# A nanobody against Thioredoxin-like protein 4B

Our target is Thioredoxin-like protein 4B: MSYLLRGLETKLDIDAAITQTKDKVLVLRFGRTQDAVCMQMDDILAKCEIELGRMASIYTIDTDIDEVEIYCQYFDISLIPSTVFYFNGQHMKVDFRTPDHTKFVGAFYEKQDCIDLIEVSFDCMRSCIMGF

Our starting nanobody, numbered sequentially along the chain: EVQLVESGGGTVQPGGSLRLSCEVSGTFSKIIHAGWDRQAPGKQRELVATIILHSITNYADSVKGRFAISRDKDKNTVYLEMNNLKPEDTAVYYCDVKVYQRRSGELIHSWGQGTQVTVSS

Computed backbone of the complex, before any changes:
Amino acid sequence: MSYLLRGLETKLDIDAAITQTKDKVLVLRFGRTQDAVCMQMDDILAKCEIELGRMASIYTIDTDIDEVEIYCQYFDISLIPSTVFYFNGQHMKVDFRTPDHTKFVGAFYEKQDCIDLIEVSFDCMRSCIMGF
Amino acid sequence: EVQLVESGGGTVQPGGSLRLSCEVSGTFSKIIHAGWDRQAPGKQRELVATIILHSITNYADSVKGRFAISRDKDKNTVYLEMNNLKPEDTAVYYCDVKVYQRRSGELIHSWGQGTQVTVSS
């Protein structure tokens, strides 16, 4: 049994994760833990977090929880899984050659896709932040 | 900087097959996105296929089931396998890549010069 991802269940917990996660890529997976595609995504994310522990913090957010609905609306979550990325309180935008650069919709099927995305995100945001 | 060299174009009969290659060289750490666009004479440039990271692919409806995009991570090469070619596939095909350059911390988008594909009876 692989390491299980932690869940965020309240607006306050999500607020805290966004504001208090420092010098790591914050990964917020919106969906449902029992959904088959979400389970595929979560399996890959868990393996990535073990390998990349110092570069990323990864949480699940259950879209059926009323208290988190404001974030589902804010990120326009209509398909699951949908995953958003933050670094030091800043929402990361990544061009997946789709109209929506604010989130990744769907699952990873290879661990290396997830690792490369997180490593590039971590390196890029540190460089941009230090820009002197 | 980043150079793209496309190859594999040519003339084929309807129903034929071609494989396009795009070799990516220069100073960069990783290819983040790669893809192929095409432009027929008098028409707008259109997206054909993309590969994100290693395995996340998207295709234009007009080529689904006939075209396959892939990449060879070790050689930094992106391929487009084109099967069951039709006259309407005639176009100049352009490779594009977005690469991460660690030194600058930037993503750099580059385009190739294009390779002609002609499908004629």
């Amino acid at each position: 049994m692989s390491y299980l991802l932690r869940g965020l269940e309240t607006k306050l917990d999500i607020d805290a994760a966004i504001t208090q996660t420092k010098d790591k890529v914050l990964v917020l997976r919106f969906g449902r833990t029992q959904d088959a595609v979400c389970m595929q995504m979560d399996d890959i994310l868990a393996k990535c977090e073990i390998e990349l522990g110092r570069m990323a913090s990864i949480y699940t957010i259950d879209t059926d929880i009323d208290e988190v609905e404001i974030y589902c609306q804010y990120f326009d979550i209509s398909l699951i899984p949908s995953t958003v990325f933050y670094f030091n309180g800043q929402h990361m935008k990544v061009d997946f050659r789709t109209p929506d650069h604010t989130k990744f919709v769907g699952a990873f099927y290879e661990k290396q896709d997830c690792i490369d995305l997180i490593e590039v995100s971590f390196d890029c945001m540190r460089s941009c932040i230090m820009g002197f | 900087e980043v150079q793209l060299v496309e190859s594999g174009g040519g003339t084929v009969q309807p129903g034929g097959s071609l494989r396009l290659s795009c070799e990516v060289s220069g100073t960069f750490s990783k290819i983040i996105h790669a893809g192929w666009d095409r432009q027929a004479p008098g028409k707008q440039r259109e997206l054909v296929a993309t590969i994100i990271l290693h395995s996340i692919t998207n295709y234009a409806d007009s080529v689904k089931g006939r075209f396959a995009i892939s990449r060879d991570k070790d050689k930094n090469t992106v391929y487009l396998e084109m099967n069951n070619l039709k006259p309407e596939d005639t176009a100049v095909y352009y490779c594009d890549v977005k690469v991460y350059q660690r030194r600058s911390g930037e993503l750099i988008h580059s385009w190739g010069q294009g390779t002609q594909v002609t499908v004629s009876s």

Every structure and every verdict on binding here is a prediction from a computed model, and none is measured.

## CDR3 and its neighbors

We begin with three mutations in the binder's CDR3: phenylalanine in place of Tyr100, lysine in place of Arg102 and leucine in place of Glu106. Tyr100 rests on the target's Val120, Asp123 and Cys124, Arg102 pairs with its Asp123, and Glu106 has no lasting contact.

Predicted affinity rises, and this becomes our baseline, the design to beat. Phe100 trades the target's Val120 for Ile129, Lys102 keeps the salt bridge, and Leu106 grazes Ile129. A greasier loop may suit this partly hydrophobic patch, though we cannot credit any one mutation.

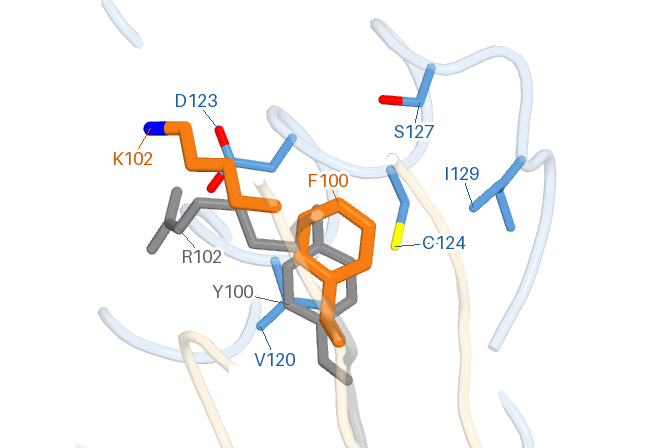
Phe100 and Lys102 near the target's Val120, Asp123, Cys124 and Ile129, with old side chains gray, new ones orange and target residues blue. Dashes in these pictures mark polar contacts in a single prediction; the text goes by what most predictions agree on, which may be fewer bonds.

Next we put leucine in place of CDR1's Ile32, tyrosine in place of Lys102, asparagine in place of Gly105 and aspartate in place of Leu107. On the target, Ile32 meets Val120 and Phe132, Lys102 pairs with Asp123, Gly105 skims Ser127 and Ile129, and Leu107 covers Ile129 and Phe132.

The set is predicted to destabilize the complex, so we drop it. Leu32 loses Phe132, Tyr102 only brushes Ser127, and Asn105 and Asp107 find no steady partner. Giving up both a salt bridge and hydrophobic contact is the likely cost.

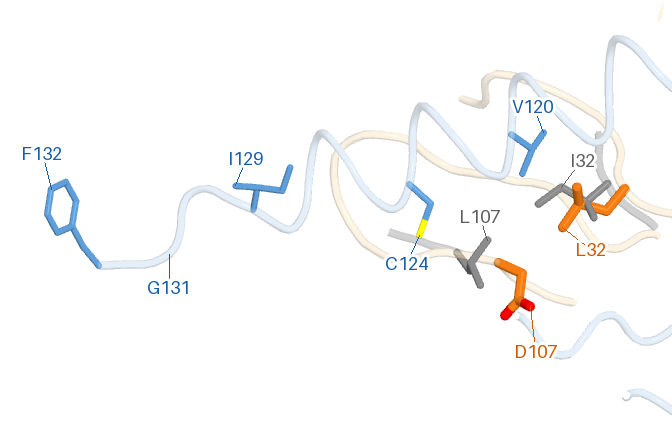
Leu32 and Asp107 with the target's Val120, Ile129 and Phe132.

## CDR2 and the acidic helix

Now take tyrosine in place of His54 and arginine in place of Leu106. His54, in CDR2, hydrogen-bonds to the target's Glu110, lies against Gln112 and Asp113, and makes a backbone hydrogen bond with Asp113. Leu106 just grazes the target's Ile129.

Adding this pair should make binding weaker, and the baseline stands. Tyr54 retains only the backbone bond, Arg106 still grazes Ile129, and the binder's Lys30 loses its salt bridge to the target's Glu119. A bulky neutral ring may offer little to such an acidic surface.

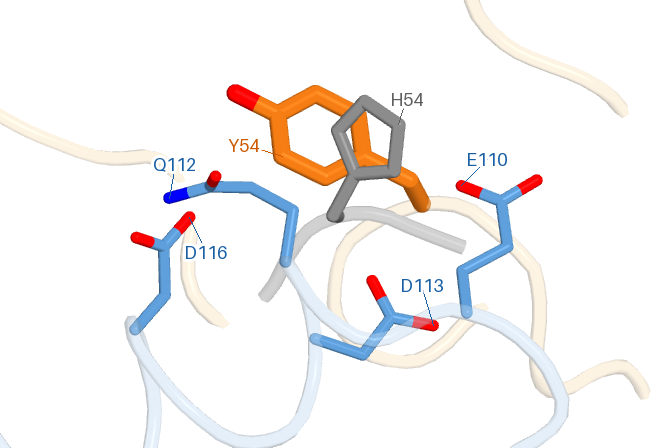
Tyrosine in place of His54, near the target's Glu110, Gln112, Asp113 and Asp116.

Round four tries arginine in place of that same His54, with methionine in place of Ile32, which touches the target's Val120 and Phe132.

The modelled binder is likely tighter than the baseline, and both mutations carry forward. Met32 extends its reach to the target's Leu117. Arg54 gives up Glu110 but keeps the backbone bond and forms a salt bridge with the target's Asp116. A longer hydrophobic side chain and a complementary charge could each help.

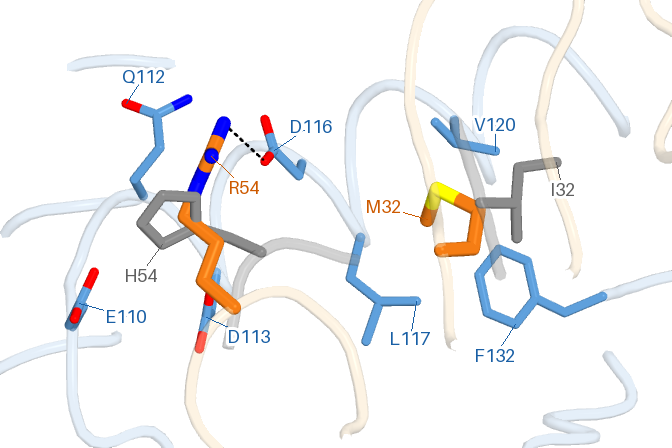
Arg54 and Met32 with the target's Asp113, Asp116, Leu117, Val120 and Phe132.

Then come threonine in place of Ser55, threonine in place of Ser104, alanine in place of Gly105 and arginine in place of Leu106. Ser55 hydrogen-bonds to the target's Asp113. Ser104 has no stable contact, and the other two only skim the area around the target's Ile129.

Against the baseline, predicted binding is stronger, and we keep all four. Thr55 preserves the hydrogen bond, adds a backbone bond with Asp113, and nestles against the target's Tyr109 and Glu110. Ala105 touches lightly, while Thr104 and Arg106 stay free. Threonine's extra methyl at 55 is a plausible explanation, though it is not tested alone.

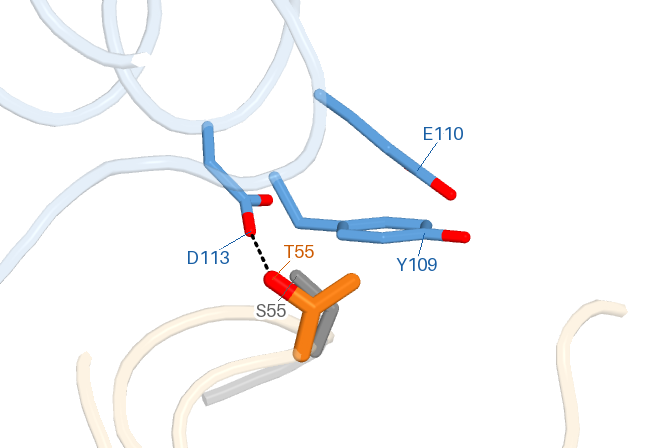
Threonine in place of Ser55, beside the target's Tyr109, Glu110 and Asp113.

## CDR1 between helix and loop

We turn to tyrosine in place of Lys30, phenylalanine in place of His33 and valine in place of Ala105. Lys30 forms salt bridges with the target's Asp116 and Glu119, His33 lies against its Phe96 and Arg97, and Ala105 brushes its Asp123, Ser127 and Ile129.

We see a loss in predicted affinity and keep the baseline. Phe33 holds the same partners and Val105 leans on Asp123, but Tyr30 replaces the salt bridges with a hydrogen bond to Glu119. The missing positive charge is the natural suspect.

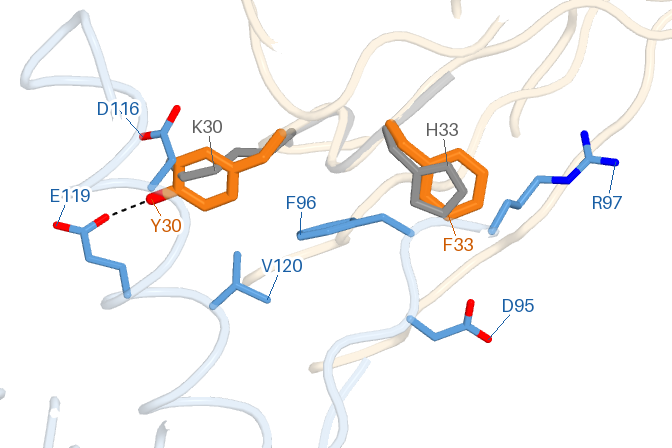
Tyr30 and Phe33 with the target's Phe96, Arg97, Asp116 and Glu119.

What about isoleucine in place of Met32, with leucine in place of His33? Met32 spans the target's Leu117, Val120 and Phe132, and His33 meets its Phe96 and Arg97.

The complex is predicted to be about as stable as before, so the baseline stays. Leu33 keeps histidine's partners, suggesting that this position can do without a ring. Ile32 loses Leu117, but the binder's Leu53 picks it up, which may compensate.

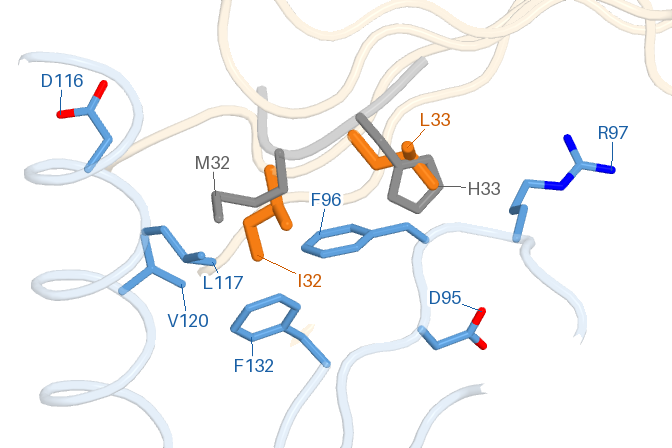
Ile32 and Leu33 with the target's Phe96, Arg97, Leu117, Val120 and Phe132.

## Across the three loops

Round eight puts valine in place of Leu53 and alanine in place of Thr55. Leu53 sits against the target's Phe108 and Asp113, while Thr55 contacts its Tyr109 and Glu110 and hydrogen-bonds to Asp113.

These mutations should make binding far weaker, and we discard them. The model cannot place this variant reliably, so we have no new contacts to read. Shortening the leucine and removing the hydroxyl may together loosen CDR2's hold.

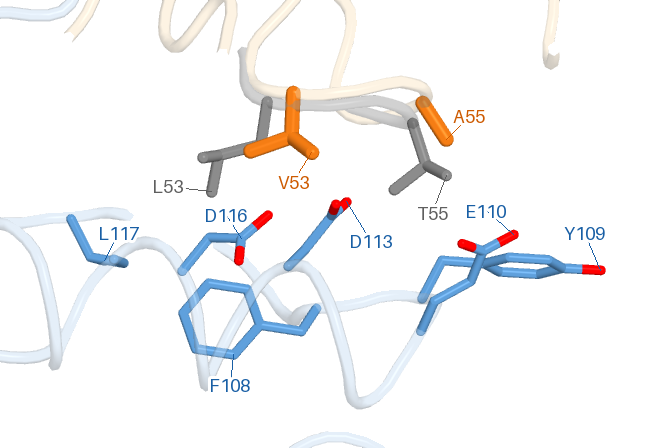
Val53 and Ala55, laid onto the earlier design's pose, near the target's Phe108, Tyr109, Glu110 and Asp113.

Next are phenylalanine in place of Met32, leucine in place of Phe100 and glutamine in place of Leu107. Between them, the old side chains cover the target's Leu117, Val120, Asp123, Cys124 and Phe132.

The modelled binder is likely far looser than the baseline, which we retain. Again its position on the target is uncertain. Perhaps this patch cannot accommodate a rigid ring at 32, a smaller side chain at 100 and a polar one at 107 all at once.

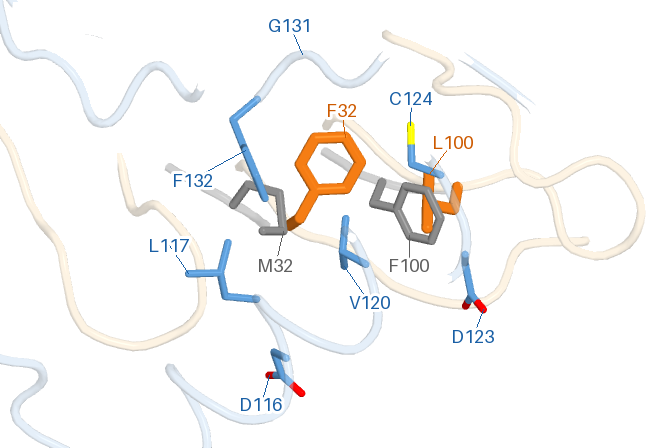
Phe32 and Leu100 with the target's Leu117, Val120, Cys124 and Phe132.

Now consider arginine in place of His33, tyrosine in place of Arg54 and serine in place of Thr55. His33 contacts the target's Phe96 and Arg97, and Thr55 its Tyr109, Glu110 and Asp113. In the current baseline, Arg54 shows only its backbone bond with the target's Asp113.

Beside the baseline, predicted binding is much weaker, so nothing is kept. Tyr54 gains contact with the target's Gln112 and Asp116, but Ser55 retains only a hydrogen bond to Asp113, and Arg33 has no settled partner. The binder's Asp37 and Asp96 both lose their salt bridges to Arg97, possibly because the new arginine disturbs that site.

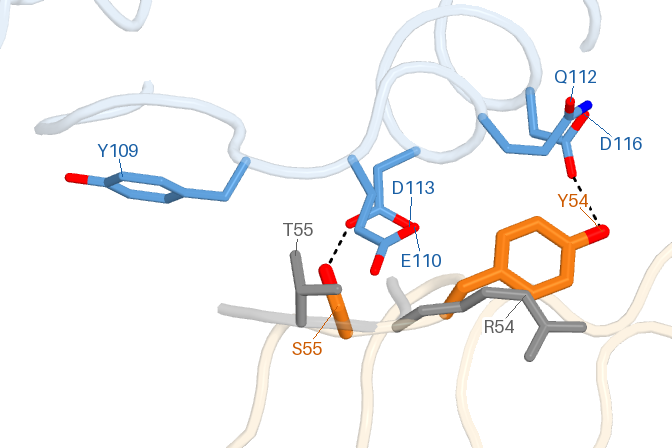
Tyr54 and Ser55 with the target's Glu110, Gln112, Asp113 and Asp116.

Round eleven pairs isoleucine in place of Met32 with leucine in place of Ile56. Met32 meets the target's Leu117, Val120 and Phe132, and Ile56 rests on its Phe104 and Phe108.

Predicted affinity falls, and the baseline holds. Ile32 loses Leu117, while Leu56 keeps both phenylalanines and adds the target's Tyr109. Contacts around the target's Arg97 also shift, costing the binder's Asp37 its salt bridge. Since Ile32 was tolerated alongside Leu33, suspicion leans toward Leu56, but its own contacts do not explain the loss.

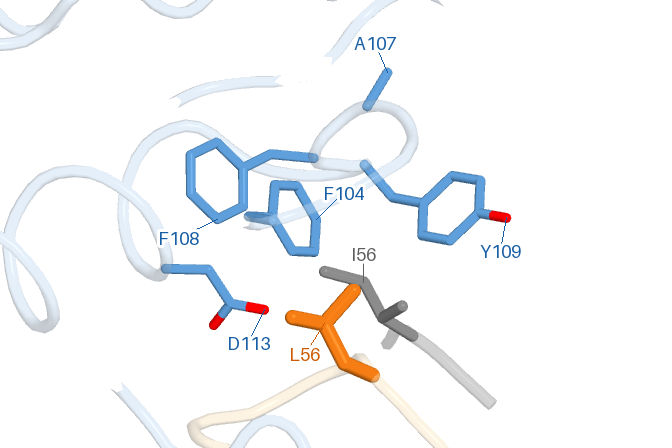
Leucine in place of Ile56, beside the target's Phe104, Phe108 and Tyr109.

Staying in CDR2, we try valine in place of Ile52 and asparagine in place of Leu53. Ile52 touches the target's Phe96, and Leu53 its Phe108 and Asp113.

The pair is predicted to destabilize the complex severely and is set aside. No trustworthy binding arrangement emerges. A shorter side chain and a polar one would presumably cover those aromatic rings less well.

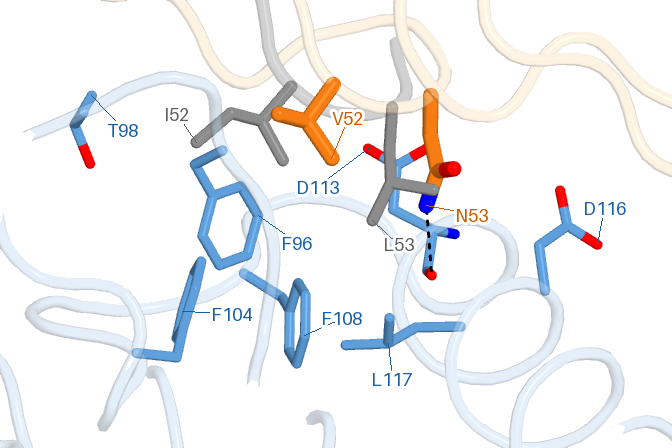
Asn53 and Val52 with the target's Phe96, Phe108 and Asp113.

## The charged contacts and their surroundings

Here we have leucine in place of Lys30, isoleucine in place of Arg54, leucine in place of Asp96 and glycine in place of Leu107. On the target, Lys30 pairs with Asp116 and Glu119, Arg54 makes its backbone bond with Asp113, CDR3's Asp96 pairs with Arg97, and Leu107 covers Cys124 and Phe132.

Adding these should make binding far weaker, and we leave them behind. The model finds no convincing placement. Stripping away complementary charges along with a hydrophobic side chain is probably too much, but we cannot divide the blame.

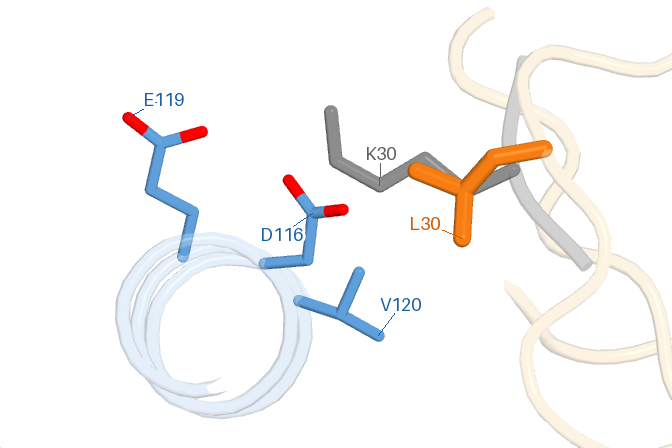
Leucine in place of Lys30, laid onto the earlier design's pose, near the target's Asp116, Glu119 and Val120.

Then we put tyrosine in place of Asp96 and leucine in place of Phe100. Asp96 makes its salt bridge with the target's Arg97, and Phe100 lies over its Val120, Asp123 and Cys124.

This binder is predicted to be much looser than the baseline, which remains. Tyr96 still touches Arg97 but cannot pair with its charge, and Leu100 only grazes Val120 and Cys124. Either loss could matter.

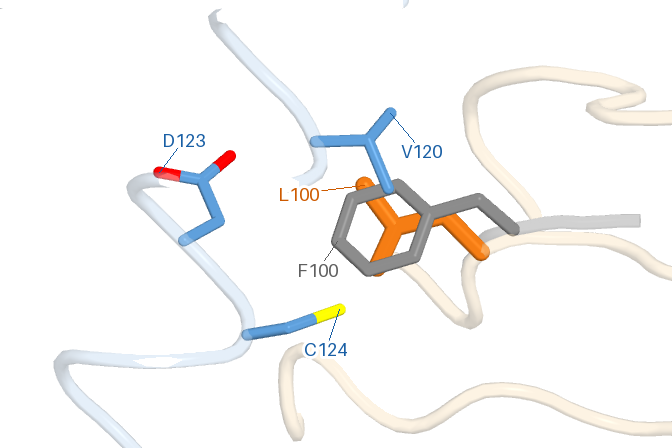
Leucine in place of Phe100, with the target's Val120, Asp123 and Cys124.

Round fifteen brings threonine in place of Ile52, which meets the target's Phe96, and tyrosine in place of Phe100, over the target's Val120, Asp123 and Cys124.

Compared with the baseline, expected binding is far weaker, and neither mutation stays. The model cannot settle on a complex. Tyr100 did sit on the target in the starting design, so the smaller, polar Thr52 seems the likelier culprit, though both may contribute.

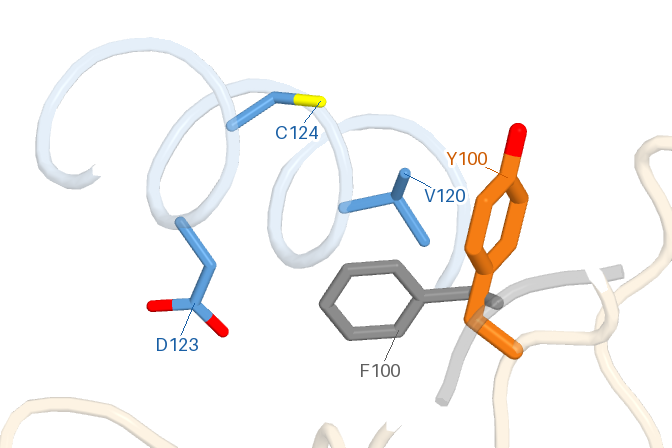
Tyrosine in place of Phe100, with the target's Val120, Asp123 and Cys124.

Now take arginine in place of His33, glutamine in place of Arg54 and arginine in place of Gln101. His33 lies against the target's Phe96 and Arg97, Arg54 has its backbone bond with the target's Asp113, and Gln101 makes no lasting contact.

Predicted affinity drops sharply, leaving the baseline in place. Gln54 keeps the backbone bond, and Arg101 stays free. Arg33 forms a salt bridge with the target's Asp95 but crowds the positive Arg97, and the binder's Lys98 loses its hydrogen bond to Asp95's backbone. Repulsion may outweigh the new pairing.

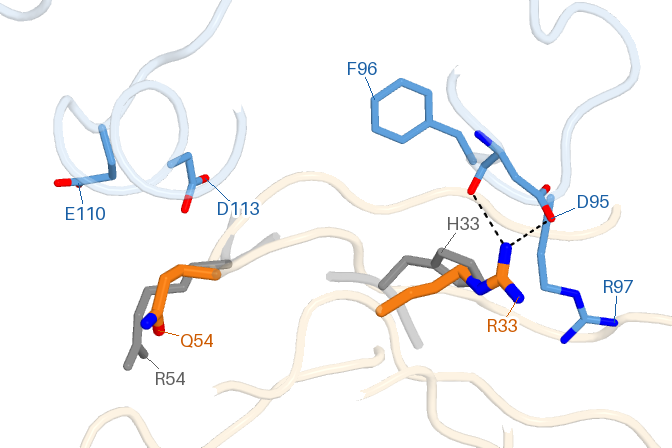
Arg33 and Gln54 with the target's Asp95, Phe96, Arg97 and Asp113.

We also try tryptophan in place of Asp96 and isoleucine in place of Leu107. Asp96 pairs with the target's Arg97, and Leu107 covers its Cys124 and Phe132.

The model predicts a greatly destabilized complex, so we keep neither. Trp96 has no steady partner, Ile107 merely brushes the target's Val120, and the binder's Trp111 loses contact with Arg97. The lost charge probably hurts, and side-chain shape at 107 may matter too.

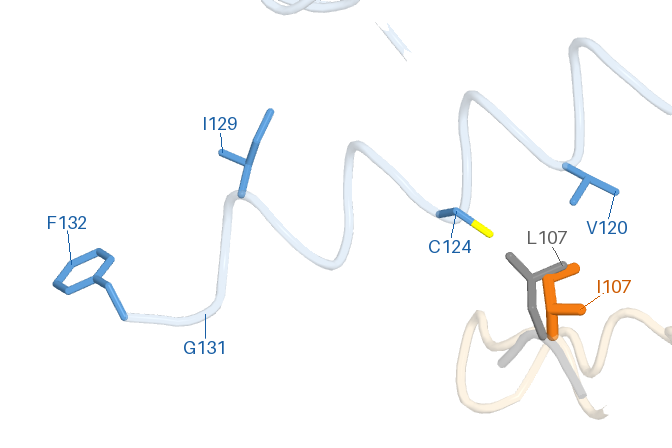
Isoleucine in place of Leu107, near the target's Val120, Cys124 and Phe132.

## What this target wants

The best design is the baseline from round five, predicted to bind far better than the start: EVQLVESGGGTVQPGGSLRLSCEVSGTFSKIMHAGWDRQAPGKQRELVATIILRTITNYADSVKGRFAISRDKDKNTVYLEMNNLKPEDTAVYYCDVKVFQKRTARLIHSWGQGTQVTVSS

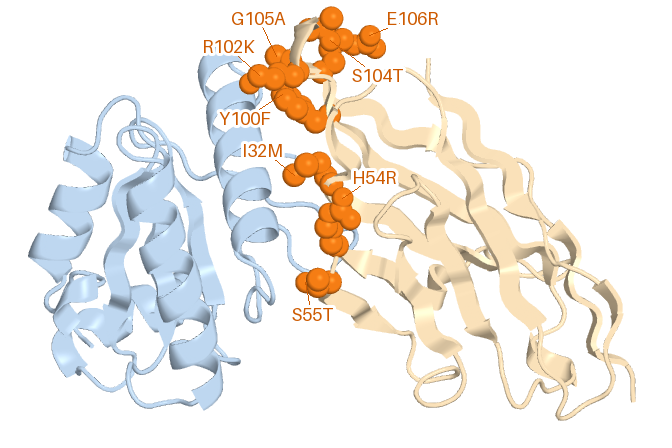
The whole final complex, with the target pale blue, the binder pale orange and side chains that differ from the start as orange spheres.

Mutations always came in groups, so our conclusions about single positions are inferences.

The predictions favor matching the target's charges. The binder's Lys30 meets the target's Asp116 and Glu119, Lys98 meets Asp95, and Lys102 meets Asp123. The target's Arg97 pairs with the binder's Asp37 and Asp96, and is flanked by the binder's His33, His109 and Trp111.

They also favor well-fitted hydrophobic side chains. The binder's Met32, Phe100 and Leu107 cover the target's patch from Leu117 to Phe132, while Ile52, Leu53 and Ile56 meet the target's Phe96, Phe104 and Phe108. Near the target's Asp113, the preference is for arginine at binder position 54 and threonine, with both hydroxyl and methyl, at 55.

The predictions argue against removing the binder's charges at 30, 96 or 102, placing arginine at 33, or making 52, 53, 100 or 107 smaller or more polar. Even exchanging leucine and isoleucine deserves caution, since shape appears to count here alongside chemistry.